The surface this nanobody covers is a patchwork of helix, strand and loop, with hydrophobic side chains lying among charged ones. It belongs to a DUF2249 domain-containing protein from Actinomycetes. None of these binders has been made or tested, and all structures and binding effects are computed predictions.

Target sequence: MPHDLPLTEPGTHGCGCHDTGLPTLDARVIPGAIRHGAILGALSQVRPGAGMILVAPHDPLPLLAQVRETFGEGVEIGYVDREADLAAGDGVRVTLTKTHP

Starting nanobody: QVQLAETGGGLVQPGGARTLSCAASESITNFHVMGWYRQAPGKPRELVAEIILGRMTLYGDSLKGRFTISRDNAANTVNLQMNNLAPEDTALYYCNAVWATDDYETHYWGQGTQVTVSS

A model of the two together, with the target as the first chain:
């Protein structure tokens, strides 16, 4: 498809539209029995150099430990704003980024 | 059960520096989070610094740049380096460790070590 412009200005995805522009997975609606597997599966499909945002009902420390064990340095873990999200009590936003080799 | 022991407190002159150390009764790698909190008289306890999953460091809003948290796995300690101390930093400093499940967090606290910055 030769038609594509790689980047459309008017701040296309530089538009700051919705912060990072990363796809968001809301784990609060995933049943607990399958939540970890669903999140790890989604993350496994994220391409190198890309990322996703996870919204968890509370600080997802056990899941993040599992991400570290499963992907090692292949995934960079961060928080959008851990203190604010915990204080608000309306979901904790975590960034999960696949690193480049 | 889990015991945390803080050391390094004491009297410090303004502008001074001090390193606090927290030793744990079991491996510090067993916890998801380890960190430091402080409480000044008449004020609520507040976050100073924490290390999440042994890698991610986060600091209280007003403390970034002056305080540094680090983990020493070989010594089994979590340390807080405090620089350019001011009277406002006078507080009881607590070590905290967190172990979590999907349903709840368990917090462990030390007894605290007093840091007093004379005016």
């Amino acid at each position: 498809m030769p038609h594509d412009l790689p980047l459309t200005e008017p701040g296309t995805h530089g538009c700051g539209c919705h912060d990072t522009g990363l796809p968001t997975l809301d784990a609060r609606v995933i049943p607990g029995a399958i939540r970890h597997g669903a999140i790890l599966g989604a993350l496994s499909q994220v391409r190198p150099g890309a990322g996703m945002i996870l919204v968890a009902p509370h600080d997802p420390l056990p899941l993040l430990a599992q991400v570290r064990e499963t992907f090692g340095e292949g995934v960079e873990i961060g928080y959008v704003d851990r203190e604010a999200d915990l204080a608000a009590g309306d979901g904790v936003r975590v960034t999960l980024t696949k690193t480049h080799p | 059960q889990v015991q945390l022991a803080e050391t390094g407190g004491g009297l410090v002159q303004p502008g001074g520096a001090r390193t606090l150390s927290c030793a744990a009764s079991e491996s510090i790698t067993n916890f998801h989070v380890m960190g430091w909190y402080r409480q000044a008289p008449g004020k609520p306890r507040e976050l100073v610094a924490e290390i999440i999953l042994g890698r991610m460091t986060l600091y209280g809003d007003s403390l970034k740049g002056r305080f540094t948290i680090s983990r020493d796995n070989a010594a089994n300690t979590v340390n807080l380096q405090m620089n350019n101390l001011a009277p406002e930093d006078t507080a009881l400093y607590y070590c905290n460790a967190v172990w979590a499940t999907d349903d709840y967090e368990t917090h462990y606290w030390g007894q605290g070590t007093q840091v007093t910055v004379s005016s």

Numbering runs sequentially along each chain, without an antibody numbering scheme. Every mutation is in the nanobody, and each variant is compared with the parent sequence, the best design up to that point.

## Variant 1: E50S

The predicted effect of E50S is strongly negative. The nanobody's Glu50, in CDR2, forms a salt bridge with the target's Arg82, and with serine there the complex can no longer be modelled reliably. A short, neutral side chain probably offers the arginine too little.

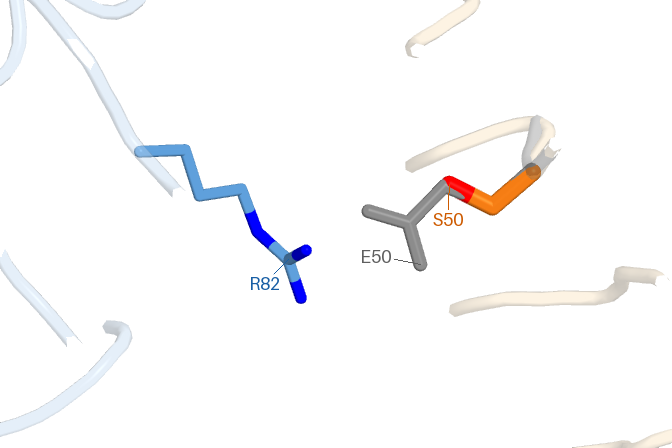
E50S near the target's Arg82, laid onto the parent's pose, with the old side chain gray, the new one orange and target residues blue. Only one of the repeated predictions is pictured each time, with dashes for its possible hydrogen bonds; some don't hold up in repeat predictions, and the text doesn't count them.

## Variant 2: L53M

L53M is heavily disfavored by the calculation. Leu53 of CDR2 rests against Leu64 and Ala65 on a target helix. Methionine is also hydrophobic, yet leaves the binding position uncertain, which suggests that leucine's branched shape matters.

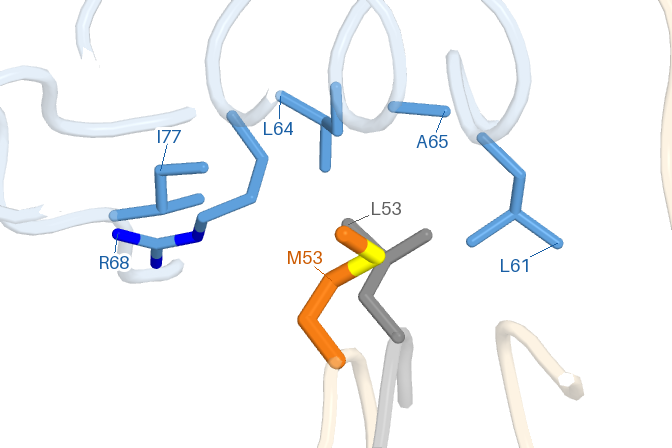
L53M with target residues Leu61, Leu64, Ala65, Arg68 and Ile77.

## Variant 3: H32V+D102Q

H32V+D102Q is expected to be a much weaker binder. In the parent, His32 of CDR1 touches the target's Leu61, while Asp102 of CDR3 lies against the target's His36, hydrogen-bonds to it and makes a backbone hydrogen bond with its His58. No dependable arrangement emerges for the variant, and either mutation could be responsible.

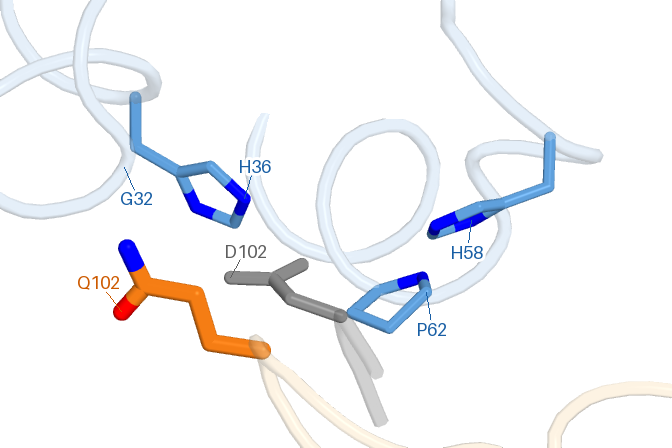
D102Q with target residues Gly32, His36, His58 and Pro62.

## Variant 4: T101V+D102A

T101V+D102A is predicted to be very damaging. In CDR3, Thr101 only grazes the target's Pro62, whereas Asp102 has the hydrogen bonds just described. The docking becomes doubtful, plausibly because alanine has no side-chain group to bond with the target's His36, though the two changes cannot be separated.

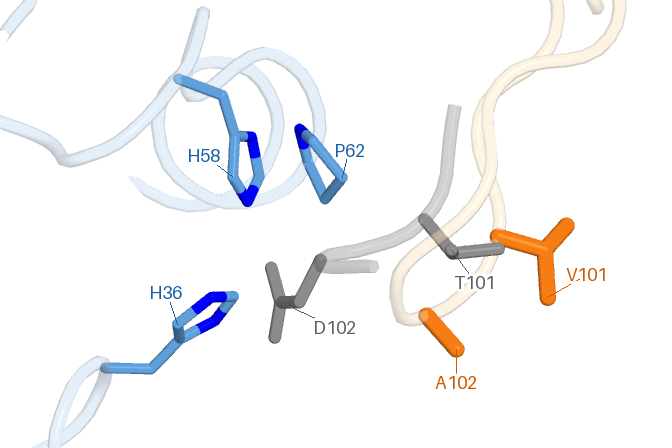
T101V+D102A laid onto the parent's pose, with the target's His36, His58 and Pro62.

## Variant 5: V33H

For V33H, the predicted effect is sharply negative. Val33 of CDR1 makes a hydrophobic contact with the target's Leu61, and the histidine variant has no trustworthy placement. A polar ring may be a poor partner for that leucine.

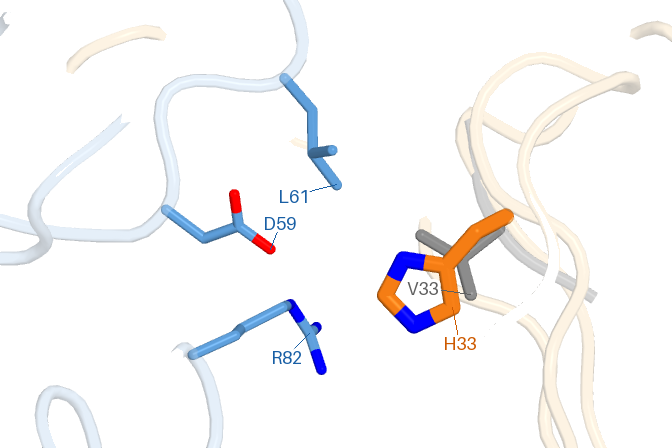
V33H with target residues Asp59, Leu61 and Arg82.

## Variant 6: R55G

R55G is expected to be a weaker binder. Arg55 of CDR2 has a mixed setting, forming a salt bridge with the target's Glu73 while sitting near its like-charged Arg68. Glycine holds no lasting contact, although the neighboring Met56 now touches the target's Gly78. Losing the attraction apparently costs more than removing the repulsion saves.

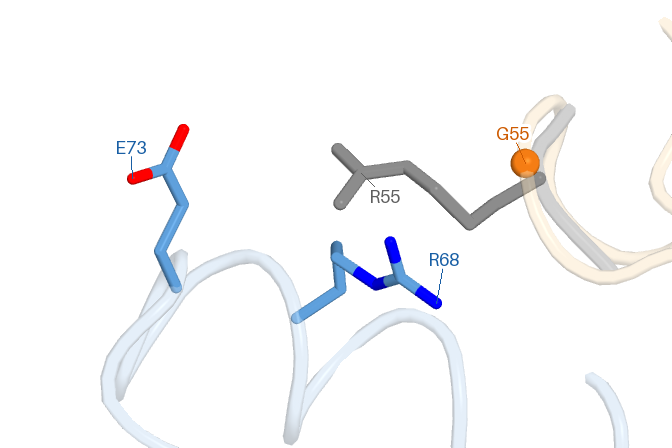
R55G with the target's Arg68 and Glu73.

## Variant 7: T101A+D102V

The calculation strongly disfavors T101A+D102V. The nanobody again gives up Thr101, at the edge of the target's Pro62, together with the carboxylate of Asp102 near the target's His36, and its orientation is left unresolved. Replacing Asp102 is common to the three double variants so far, making it a suspect without isolating it.

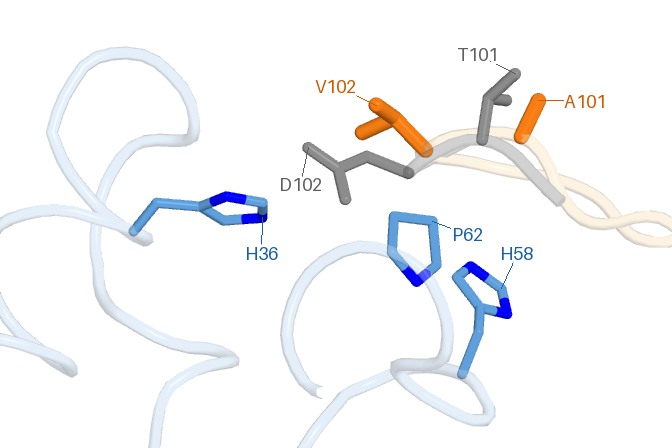
T101A+D102V with target residues His36, His58 and Pro62.

## Variant 8: M56L

M56L is predicted to be advantageous. Met56 of CDR2 lies on Ile77 and Tyr79 of a target strand, while leucine lies on Gly78 and Tyr79. The nanobody's Leu53 also gains a backbone hydrogen bond to the target's Arg68. The shorter, less flexible side chain may seat the loop more snugly, and this variant becomes the parent sequence.

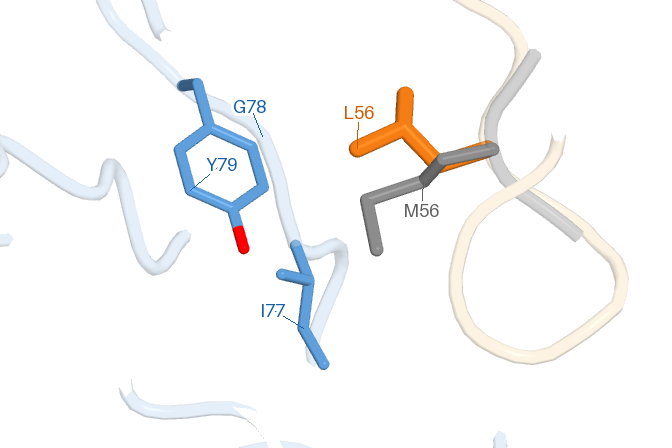
M56L with target residues Ile77, Gly78 and Tyr79.

## Variant 9: L53Y

L53Y has a large negative predicted effect. The parent's Leu53 contacts the target's Leu64 and Ala65 and now has the backbone bond to Arg68. Tyrosine yields no credible model of the complex, perhaps because its broad ring fits the helix surface poorly.

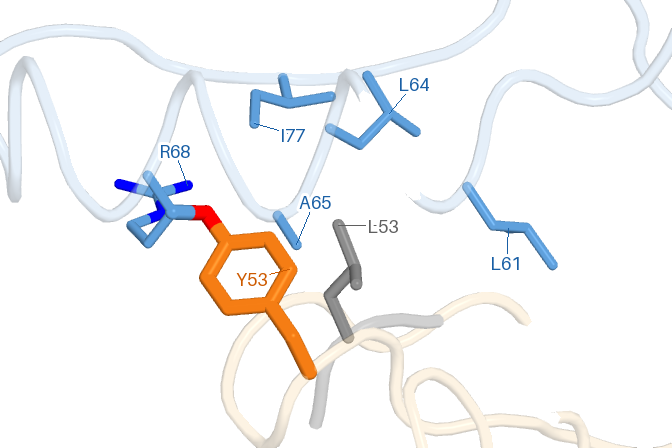
L53Y with target residues Leu61, Leu64, Ala65, Arg68 and Ile77.

## Variant 10: L53D

L53D is disfavored by the calculation. Aspartate touches the target's Arg68 without forming a salt bridge, and gives up the backbone bond as well as leucine's contacts with Leu64 and Ala65. This spot seems to suit hydrophobic packing better than charge.

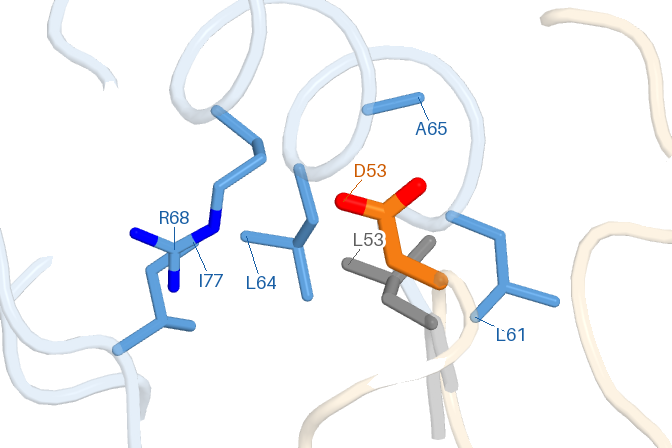
L53D with target residues Leu61, Leu64, Ala65, Arg68 and Ile77.

## Variant 11: V33I

V33I is predicted to be tolerated, with essentially no change. Isoleucine meets the target's Leu61 as valine does, though the backbone bond from the nanobody's Leu53 to the target's Arg68 disappears. Either branched hydrophobic residue seems to serve, and the parent keeps valine.

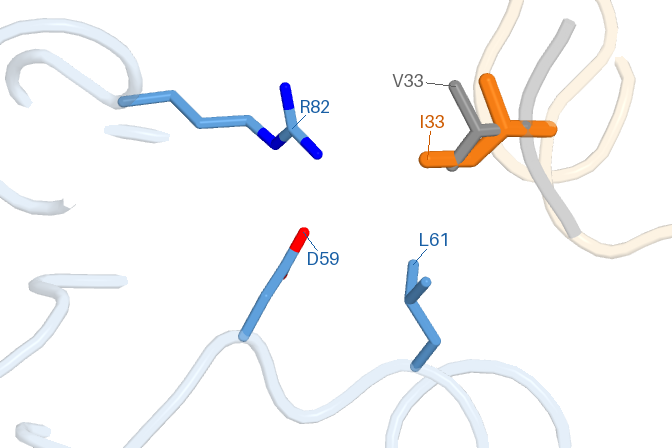
V33I with target residues Asp59, Leu61 and Arg82.

## Variant 12: H32L

The predicted effect of H32L is negative. Leucine keeps histidine's contact with the target's Leu61 and adds one with Pro62. In CDR2, however, Leu53 loses its backbone bond to the target's Arg68, and Leu56 comes away from the target's Gly78. The local gain may come at the price of a poorer overall fit.

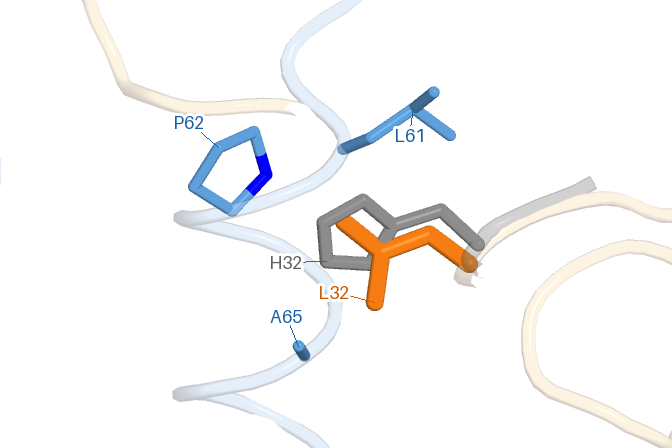
H32L with target residues Leu61, Pro62 and Ala65.

## Variant 13: L53M

On the parent carrying Leu56, L53M is expected to give a weaker binder. This time methionine can be placed, and it touches the target's Leu64 and Ala65, but the backbone bond to Arg68 is gone. V33I loses that bond at no evident cost, so side-chain shape is again the likelier explanation.

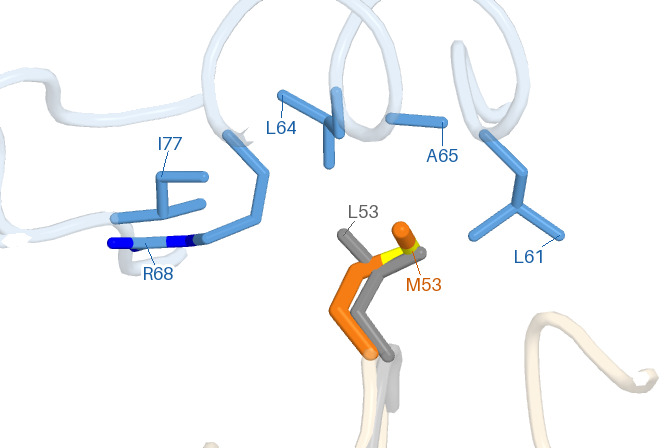
L53M with target residues Leu61, Leu64, Ala65, Arg68 and Ile77.

## Variant 14: N30D+R55E

N30D+R55E is favored by the calculation. Position 30 in CDR1 has no persistent contact before or after. At position 55, glutamate gives up the salt bridge to the target's Glu73 and forms one with Arg68, turning a repulsion into an attraction. The nanobody's Asp102 picks up packing against the target's His36, while Leu53 loses its backbone bond and Leu56 its contact with the target's Gly78.

The charge reversal is a plausible source of the gain, but neither mutation is tried alone. Both enter the parent sequence.

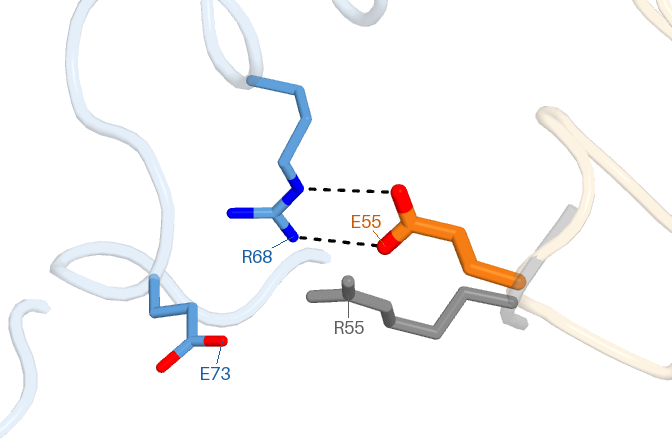
R55E with the target's Arg68 and Glu73.

## Variant 15: A100I

A100I is predicted to be highly damaging. Ala100 of CDR3 nestles against the target's Leu61 and Pro62, and with isoleucine the model cannot position the nanobody with any certainty. There is probably little room beyond alanine's methyl group.

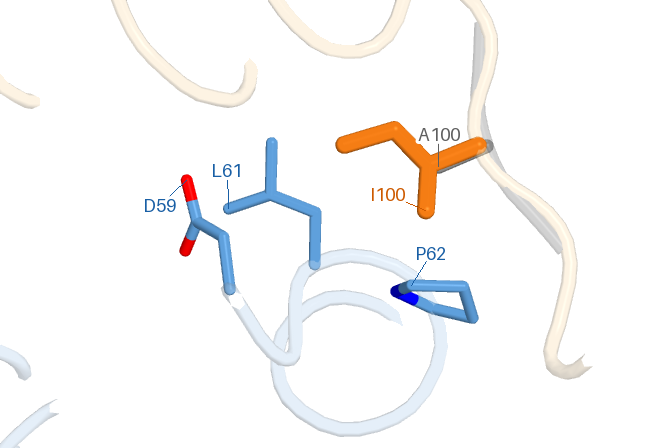
A100I with target residues Asp59, Leu61 and Pro62.

## Variant 16: I52F

With I52F, a far weaker binder is expected. Ile52 of CDR2 sits against the target's Tyr79 and Arg82. Phenylalanine can stack with such residues in principle, but here the binding mode becomes unclear, suggesting that the ring is too bulky.

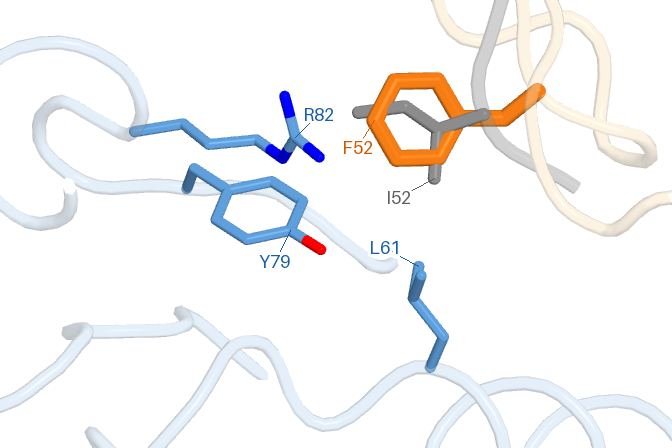
I52F laid onto the parent's pose, with the target's Leu61, Tyr79 and Arg82.

## Variant 17: E50D+L53W

The predicted effect of E50D+L53W is severely negative. Aspartate shortens the acid that reaches the target's Arg82, and tryptophan puts a large ring where leucine meets the target's Leu64 and Ala65. No convincing complex results, and either change could be the cause.

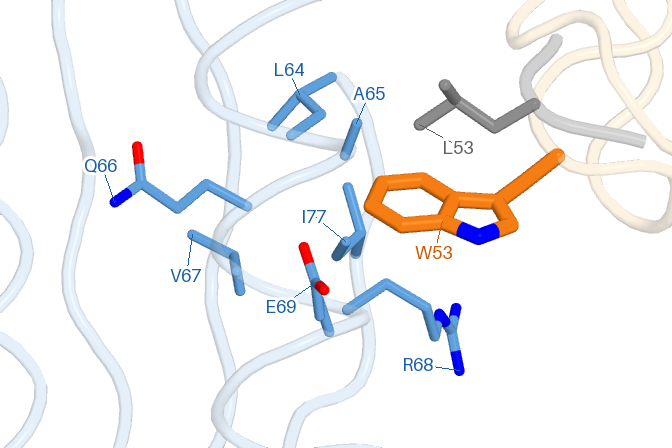
L53W with the target's Leu64 through Glu69 and Ile77.

## Variant 18: L58E

L58E is expected to be a stronger binder. Leu58 of CDR2 leans on the target's Arg82, and glutamate keeps that packing while adding a salt bridge. The nanobody's Leu56 also gains contact with the target's Ile77. These gains appear to outweigh the new acid's closeness to the target's Glu83, and Glu58 joins the parent sequence.

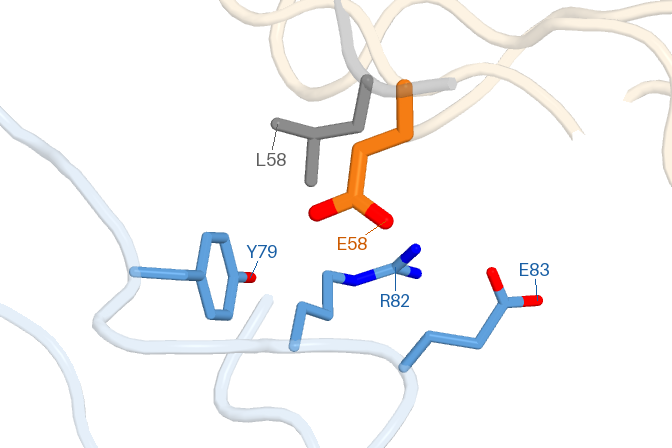
L58E with target residues Tyr79, Arg82 and Glu83.

## Variant 19: E55W

E55W is strongly disfavored by the calculation. Tryptophan lies against the target's Arg68 and Ile77 but cannot make glutamate's salt bridge to Arg68. The nanobody's Leu56 also leaves the target's Ile77, and Glu58 stops packing against Arg82. The ring seems to disturb its neighbors while sacrificing a useful charge pair.

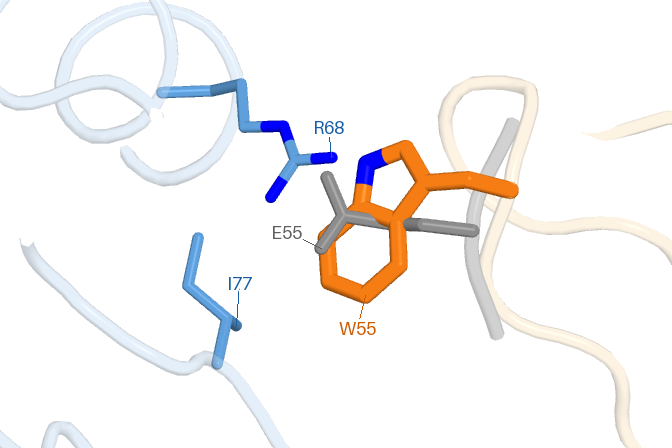
E55W with the target's Arg68 and Ile77.

## What this target wants

The best design is variant 18, which carries N30D+R55E+M56L+L58E. It is expected to be a much stronger binder than the starting nanobody, and its interface is modelled with confidence.

Final nanobody: QVQLAETGGGLVQPGGARTLSCAASESITDFHVMGWYRQAPGKPRELVAEIILGELTEYGDSLKGRFTISRDNAANTVNLQMNNLAPEDTALYYCNAVWATDDYETHYWGQGTQVTVSS

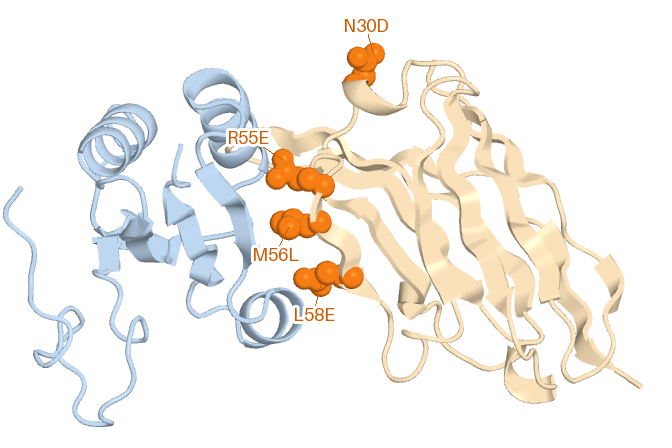
The final complex, with the target pale blue, the nanobody pale orange and the side chains that differ from the start as orange spheres.

The predictions favor acidic CDR2 side chains facing the target's arginines: glutamates at 50 and 58 for Arg82, and at 55 for Arg68, although that last mutation arrives together with N30D. Among these acids, they favor branched hydrophobic residues. These are Ile52 against the target's Arg82, Leu53 on its Leu64 and Ala65, and Leu56 along its strand from Ile77 to Tyr79.

Around the target's Leu61, the calculation prefers histidine at nanobody position 32, valine or isoleucine at 33, and a small alanine at 100. Asp102, hydrogen-bonded to the target's His36, looks worth keeping, though it is never changed alone. The nanobody's Asp61 and Glu105 still sit near the target's like-charged Glu83 and Asp59, respectively, and remain unexplored.

The predictions argue against removing the charge at 50 or 55, replacing the leucine at 53, or enlarging the alanine at 100. They also argue against new aromatic rings, since every variant that introduces one, at 33, 52, 53 or 55, is expected to be a much weaker binder.